Nanobody variants against Replication factor A protein 3

Target, Replication factor A protein 3 from Sordariomycetes: MEPISTPRVSGRYIESYINKNVMIVGKVIQVRGTEALIDADGQISINLTAQEHLTPGNACQIIGKVNTDLSIKVLTSKDLGDNVDYNVVQSVVDATQQYREMFVFDN

Starting nanobody (numbered sequentially, not by an antibody scheme): QVQLQESGGGLVQAGGSLRLSCTTSGFISSIAKISWFRQAPGEEREFVGRIWREVGATRYADSVKGRFTISRDNAKNTFYLQMNSLKTEDTAVYYCAAKTWDDPDDYWGQGTQVTVSS

Modelled complex:
């Protein structure tokens, strides 16, 4: 059975997903070693592996697991470049969250 | 490599304020972020807030947002948790923890007790 799609989140929703896999899109603020900071409707800490390549100033898509300290342990990342409309990103997240409230999977 | 010591805990009335300190020593340039946690008896440890050391960006748990503020004093290698409008549910042992750039493990202080009376 294929897994249920990874929910799209942002800073205002992330506390509801502790210990779960999520997808988040944000602006890369700082990257050093295995730690990154992004802005995705709030400041989000990302725990990287050695395989991720993030560019400060660009948008990124992170799929990862939310820790109890609200940081995200990365599974995969994607550079989305520097021409992302973050208002659209947040609108998609908000719409997705409203849909999940009406239709809940127990994964 | 990094040592942390909390201080400033004590007894305070509801509605009052208290400032906790987290003094860091050792290889402090390796610190990426400092997080505050709290734990009440019989409960799991709860995230309170975090400051990214170099940039100064902060994030707070919803339960404390607007009431608690994290700041730093680089000259003293000390991070502060300013707690305002304290409630009895804020009663807990408060811990600071450091995450370094290259070490997978966190470094923890020993904790300081905060008790909020009605």
């Amino acid at each position: 059975m294929e897994p249920i799609s990874t929910p799209r989140v942002s800073g205002r929703y992330i506390e509801s997903y502790i210990n779960k896999n999520v997808m988040i899109v944000g602006k890369v603020i700082q990257v050093r070693g295995t730690e990154a900071l992004i802005d995705a409707d709030g400041q989000i800490s990302i725990n990287l592996t050695a395989q991720e390549h993030l560019t400060p100033g660009n948008a990124c898509q992170i799929i990862g697991k939310v820790n109890t300290d609200l940081s995200i342990k990365v599974l995969t990342s994607k550079d989305l470049g520097d021409n992302v409309d973050y208002n659209v990103v947040q609108s998609v997240v908000d719409a997705t969250q409203q849909y999940r409230e009406m239709f809940v999977f127990d994964n | 490599q990094v040592q942390l010591q909390e201080s400033g805990g004590g007894l305070v009335q509801a509605g009052g304020s208290l400032r906790l300190s987290c003094t860091t020593s050792g290889f402090i340039s390796s610190i990426a972020k400092i997080s505050w946690f709290r734990q009440a008896p019989g409960e799991e440890r709860e995230f309170v807030g975090r400051i990214w050391r170099e940039v100064g960006a902060t994030r707070y748990a919803d339960s404390v947002k607007g009431r608690f503020t994290i700041s730093r004093d680089n000259a003293k290698n000390t991070f502060y948790l300013q707690m305002n409008s304290l409630k009895t549910e804020d009663t807990a042992v408060y811990y600071c923890a450091a995450k370094t750039w290259d070490d997978p493990d966190d470094y923890w202080g020993q904790g300081t007790q905060v008790t909020v009376s009605s």

All structures and changes in binding described here were computed, and none was measured.

1. W52S, in CDR2, ranked far lower than the starting sequence. The binder's Trp52 had lain against Glu35, Ala36, Leu37 and Ser45, all on strands of the target. With serine in its place, the complex could not be modelled with confidence. A small hydroxyl side chain covers little of the surface that an indole ring spans, so the mutation probably removed a central support of the interface.

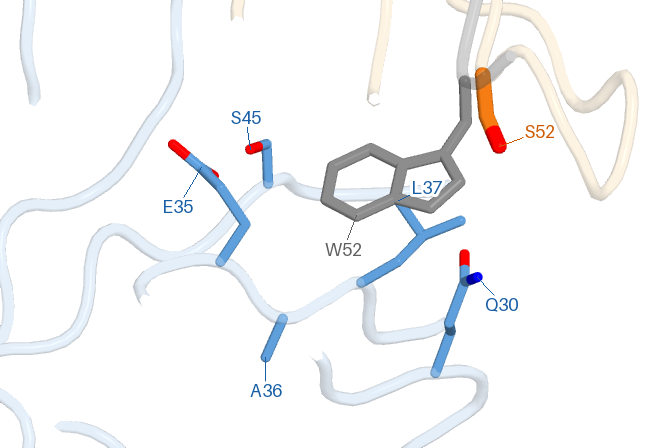
W52S with target Gln30, Glu35, Ala36, Leu37 and Ser45, showing the old side chain in gray, the new one in orange and target residues in blue. Throughout, dashed lines are the polar contacts of just the one model drawn; only those that persist from model to model count as bonds in the text.

2. R59P, also in CDR2, caused a large decrease in predicted affinity. The binder's Arg59 had hydrogen-bonded to the backbone of target Gly11 and rested against that residue and Ile44. No reliable binding geometry emerged for the variant. Proline cannot donate that hydrogen bond and also constrains its own backbone, and either effect could have contributed.

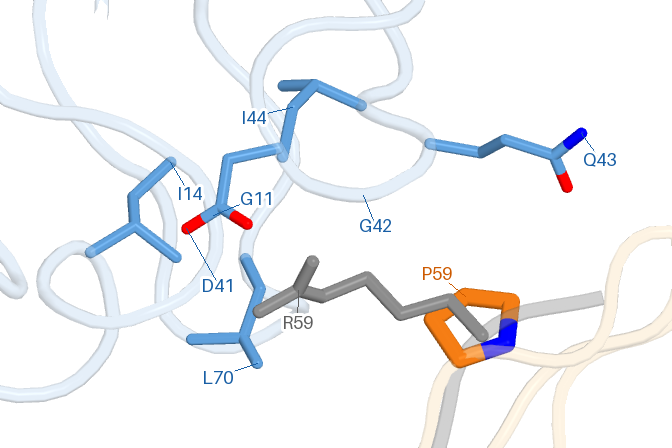
R59P beside target Gly11, Ile14, Gln43, Ile44 and Leu70.

3. T100L, in CDR3, came out ahead in the prediction and became the parent sequence. The binder's Thr100 had only grazed target Glu35, and Leu100 made no consistent contact with the target. The contacts therefore did not explain the gain, although an effect on the shape of the loop was possible.

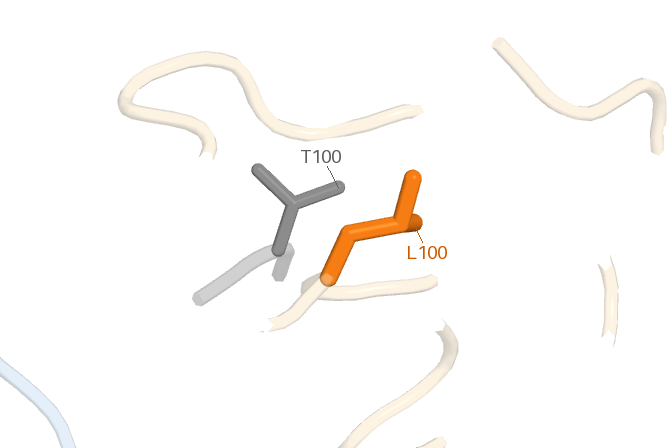
T100L, with no target residue near enough to be drawn.

4. R50K and V55I, made together in CDR2, were predicted to be severely damaging. In the parent sequence, Arg50 formed a salt bridge with target Asp69 and hydrogen bonds to target Ser45 and the Asp69 backbone, while Val55 just brushed target Gln30 and Leu37. The variant could not be placed reliably on the target. Lysine keeps the positive charge but lacks the flat guanidinium group that lets arginine engage several partners at once. That made R50K the likelier cause, but the two mutations were not tested separately.

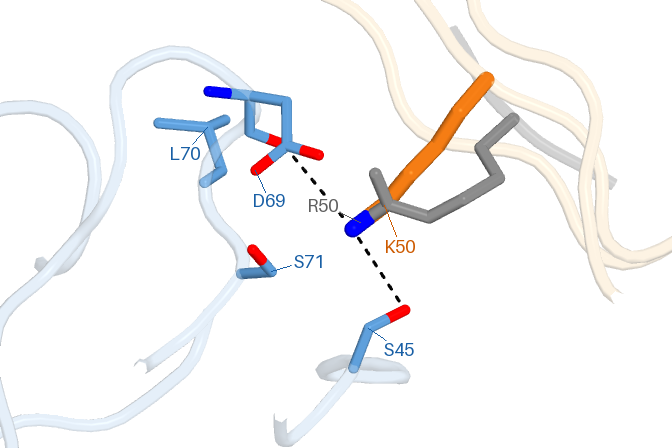
R50K with target Ser45, Asp69, Leu70 and Ser71.

5. With W52L, predicted affinity fell sharply. In this parent sequence, Trp52 covered target Glu35, Ala36, Leu37 and Ser45 and also hydrogen-bonded to that serine. The leucine variant gave no trustworthy model of the complex. Hydrophobic character alone was apparently insufficient here, perhaps because leucine offers neither a broad flat face nor a side-chain hydrogen-bond donor.

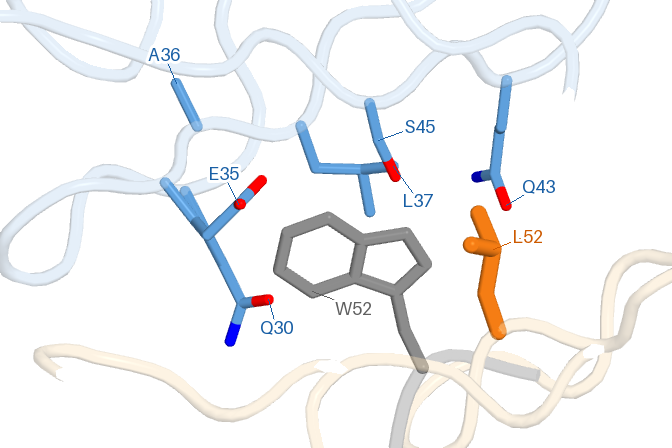
W52L among target Gln30, Glu35, Ala36, Leu37, Gln43 and Ser45.

6. R50A ranked lower than the parent sequence. The binder's Ala50 had no lasting contact with the target, so the arginine's bonds to target Ser45 and Asp69 were gone. The binder's Lys33 gave up its salt bridge with target Glu35 and took over those two partners, while its Trp52 lost contact with target Glu35 and Ala36 and met Gln43. The lysine may have partly replaced the missing arginine, at the cost of its own earlier interaction.

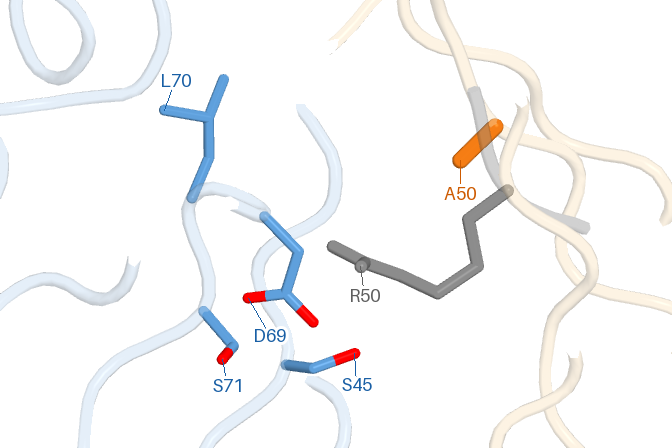
R50A and the nearby target residues Ser45, Asp69, Leu70 and Ser71.

7. R59Y came out behind in the prediction. The binder's Tyr59 kept the hydrogen bond to the backbone of target Gly11, but it lay against target Ile44 and Leu70, whereas the arginine in this parent sequence lay against Gly11 itself. Preserving the bond and adding hydrophobic contact was thus not enough. The charge or flexibility of arginine may have suited this site better than a rigid ring.

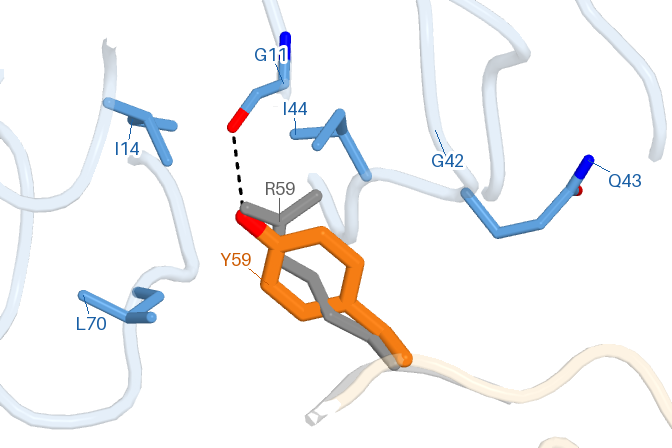
R59Y with target Gly11, Ile14, Gln43, Ile44 and Leu70.

8. W52Y was predicted to be highly damaging. The binder's Trp52 had spanned target Glu35, Ala36, Leu37 and Ser45, and with tyrosine there the model found no dependable arrangement of the two proteins. Tyrosine is aromatic and can donate a hydrogen bond, yet it fell far behind, as serine and leucine had. Together, these variants suggested that the site depended on the particular size and shape of the indole.

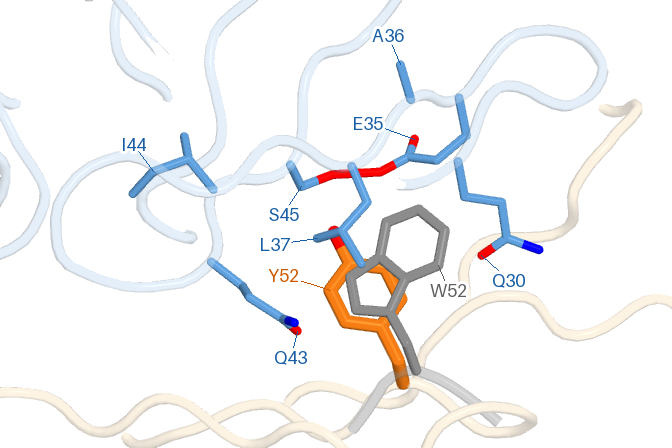
W52Y beside target Glu35, Ala36, Leu37, Gln43 and Ser45.

9. W101Y, in CDR3, ranked far below the parent sequence. The binder's Trp101 had contacted target Gln30, Arg32 and Glu35, of which Tyr101 retained only Arg32. Elsewhere in the binder, Lys33 replaced Arg50 as a hydrogen-bond partner of target Ser45, Glu54 gained a salt bridge with target Arg32, and Arg53 came close to that same positive side chain. The smaller ring appeared to give up surface contact without supplying a strong interaction of its own, and repulsion between the arginines may have added to the loss.

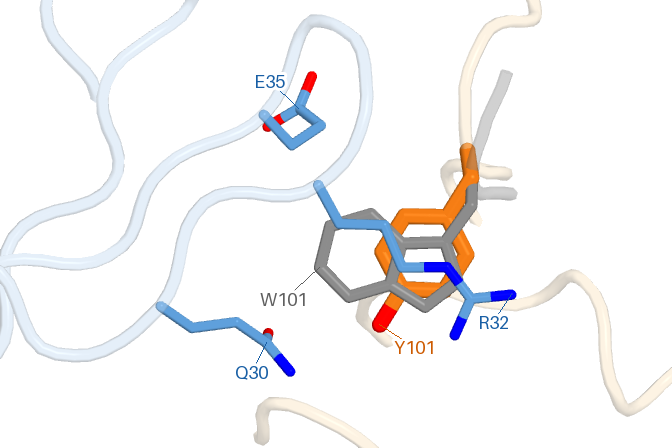
W101Y with target Gln30, Arg32 and Glu35.

10. R50N greatly decreased predicted affinity. The binder's Asn50 made only a glancing contact with target Ser45 and none of the arginine's bonds to target Asp69. The binder's Lys33 again left target Glu35 to hydrogen-bond with Ser45, and its Trp52 also lost contact with Glu35. Asparagine was presumably too short, as well as uncharged, to stand in for arginine. Unlike in the alanine variant, Lys33 gained no salt bridge with Asp69, which might account for the larger drop.

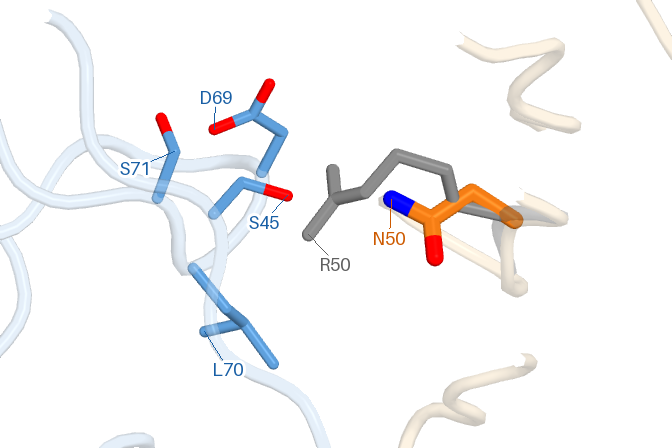
R50N next to target Ser45, Asp69, Leu70 and Ser71.

11. The CDR3 pair K99I and D102Y came out far behind in the prediction. In the parent sequence, Lys99 lay against target Glu35 and Asp102 formed a salt bridge with target Arg32. The variant's position on the target was too uncertain for new contacts to be read. Each mutation removed a charge next to an opposite charge on the target, a plausible reason for the loss, but their separate shares could not be judged.

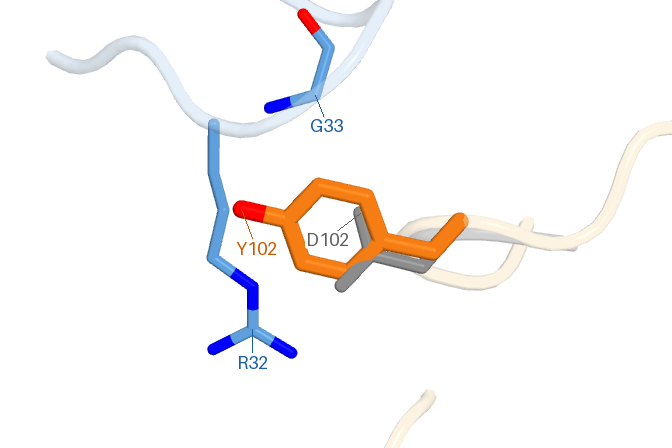
D102Y with target Arg32 and Gly33, shown with the variant laid onto the pose of the parent sequence.

12. K33Y, in CDR1, increased predicted affinity and joined T100L in the parent sequence. The binder's Lys33 had formed a salt bridge with target Glu35. Tyr33 instead hydrogen-bonded to that glutamate and rested against it, and the binder's Arg50 gained close contact with target Ser45. An exposed salt bridge often contributes little because both charges must shed water, so a ring offering both surface contact and a hydrogen bond may have been the better partner.

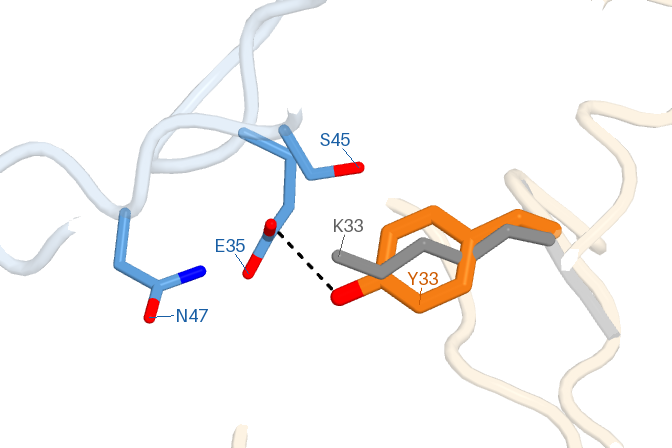
K33Y with target Glu35, Ser45 and Asn47.

13. S29D, in CDR1, was predicted to be tolerated, ranking about level with the parent sequence. Neither serine nor aspartate at this binder position made a persistent contact with the target, which fitted the lack of an effect. The mutation was not carried forward.

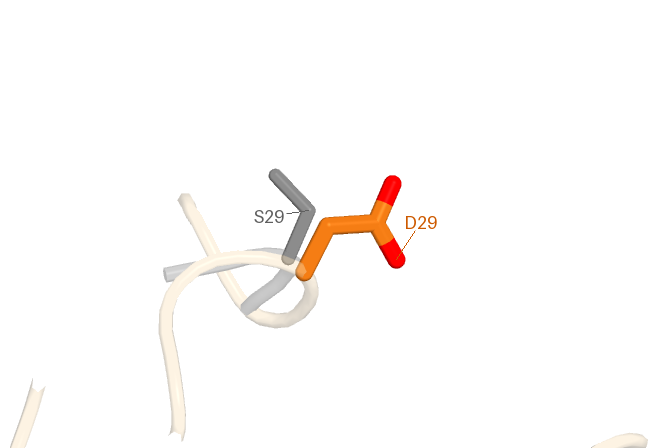
S29D, with no target residue within drawing distance.

14. Y33I ranked far lower than the parent sequence. Where the binder's Tyr33 had lain against target Glu35 and hydrogen-bonded to it, Ile33 scarcely reached Glu35 or Ser45. The binder's Trp101 lost contact with target Gln30 and Glu35, and its Trp52 exchanged target Ser45 for Gln30. A salt bridge gained between binder Glu54 and target Arg32 did not make up the difference. Since lysine and tyrosine both carry a polar tip on a long side chain, the short, nonpolar isoleucine probably lacked both the reach and the chemistry for Glu35.

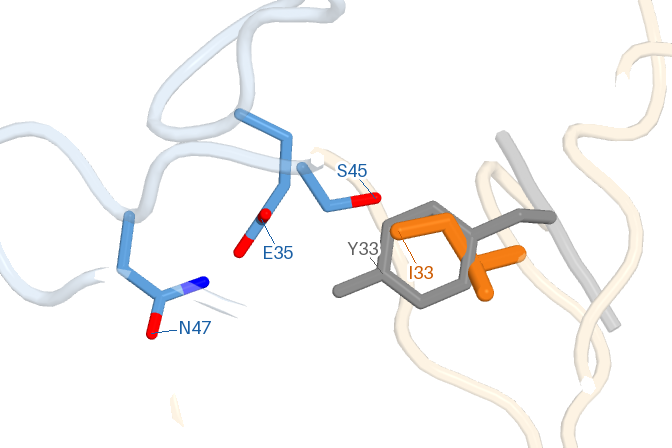
Y33I beside target Glu35, Ser45 and Asn47.

15. E54D in CDR2 and W101E in CDR3 were together predicted to be advantageous, and both entered the parent sequence. The binder's Asp54 kept the hydrogen bond that Glu54 had made to target Gln30 and added a salt bridge with target Arg32. The binder's Glu101 gave up the tryptophan's contacts with Gln30 and Glu35, but stayed against Arg32 and formed its own salt bridge to it. In CDR1, the backbones of Ser29 and Ile31 gained hydrogen bonds to the same target arginine, and Ala32 settled against it. Binder Asp102 lost its salt bridge with Arg32, and binder Trp52 no longer pressed against target Ser45. Surrounding the arginine with carboxylates and backbone groups probably outweighed these losses, and would explain why glutamate was accommodated at position 101 when neutral tyrosine had not been. Neither mutation could be credited alone.

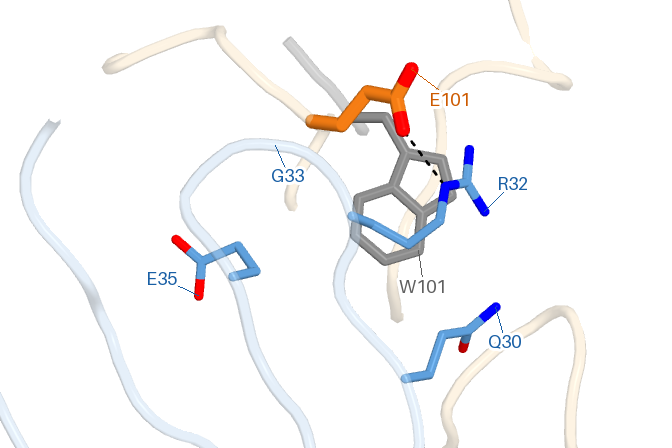
W101E with target Gln30, Arg32, Gly33 and Glu35.

16. E101D with D102Y left predicted affinity essentially unchanged, and the parent sequence was retained. The binder's Asp101 preserved the glutamate's contact and salt bridge with target Arg32 and added a hydrogen bond between its backbone and that of target Thr34. The binder's Tyr102 rested on target Gly33, where Asp102 had only skimmed Gly33 and Thr34. Either acid therefore seemed able to serve at position 101. D102Y was tolerated in this combination, but Asp102 had already lost its salt bridge, so the result did not settle which mutation was responsible in variant 11.

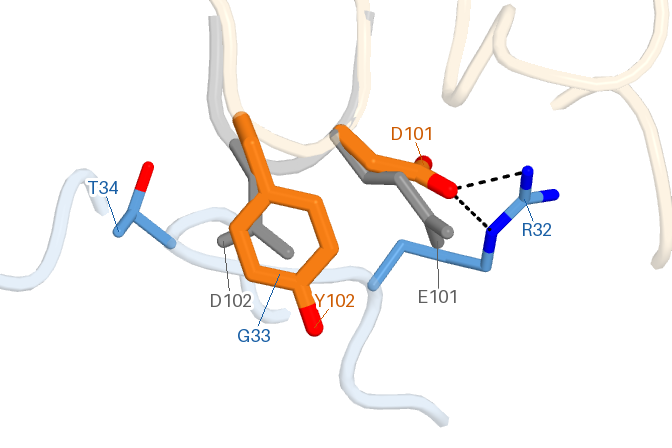
E101D and D102Y with target Arg32, Gly33 and Thr34.

The best design overall was variant 15, which carried K33Y, E54D, T100L and W101E. It ranked far higher than the starting nanobody, and its interface was predicted with confidence.

Final sequence: QVQLQESGGGLVQAGGSLRLSCTTSGFISSIAYISWFRQAPGEEREFVGRIWRDVGATRYADSVKGRFTISRDNAKNTFYLQMNSLKTEDTAVYYCAAKLEDDPDDYWGQGTQVTVSS

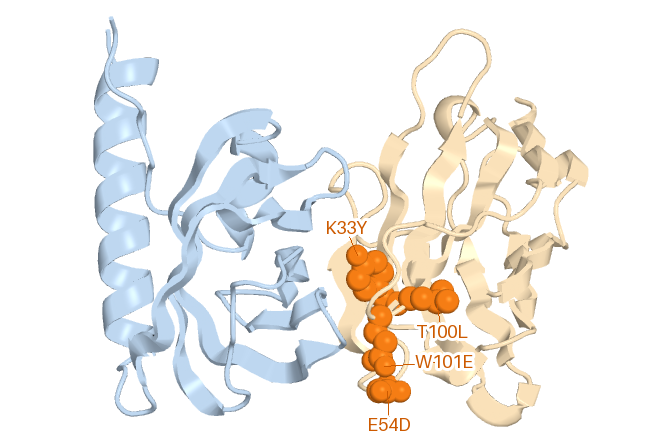
The whole final complex, with the target in pale blue, the binder in pale orange and the side chains that differ from the start as orange spheres.

The predictions favored a binder that kept three large CDR2 side chains. Trp52 covered the target strand from Glu35 to Leu37, Arg50 linked target Ser45 and Asp69, and Arg59 reached the backbone of target Gly11. The binder's framework residues Phe37 and Phe47 also lay against target Asp69, with Phe47 extending to Leu70, but they were never varied and their contribution remained untested.

Around that core, the predictions favored a long hydrogen-bond donor facing target Glu35, with tyrosine the best of the residues tried at binder position 33. They also favored acidic side chains at binder positions 54 and 101, both paired with target Arg32. Leucine was preferred to threonine at binder position 100, for reasons the contacts did not reveal.

The binder changes to avoid, by the same predictions, were a smaller side chain at 52, a short neutral one at 50, proline or tyrosine at 59, isoleucine at 33 and tyrosine at 101. The pairs R50K with V55I and K99I with D102Y were also strongly disfavored. Chemical resemblance was an unreliable guide at this interface, where predicted binding seemed to depend on each side chain having the reach, shape and charge for its particular partner on the target.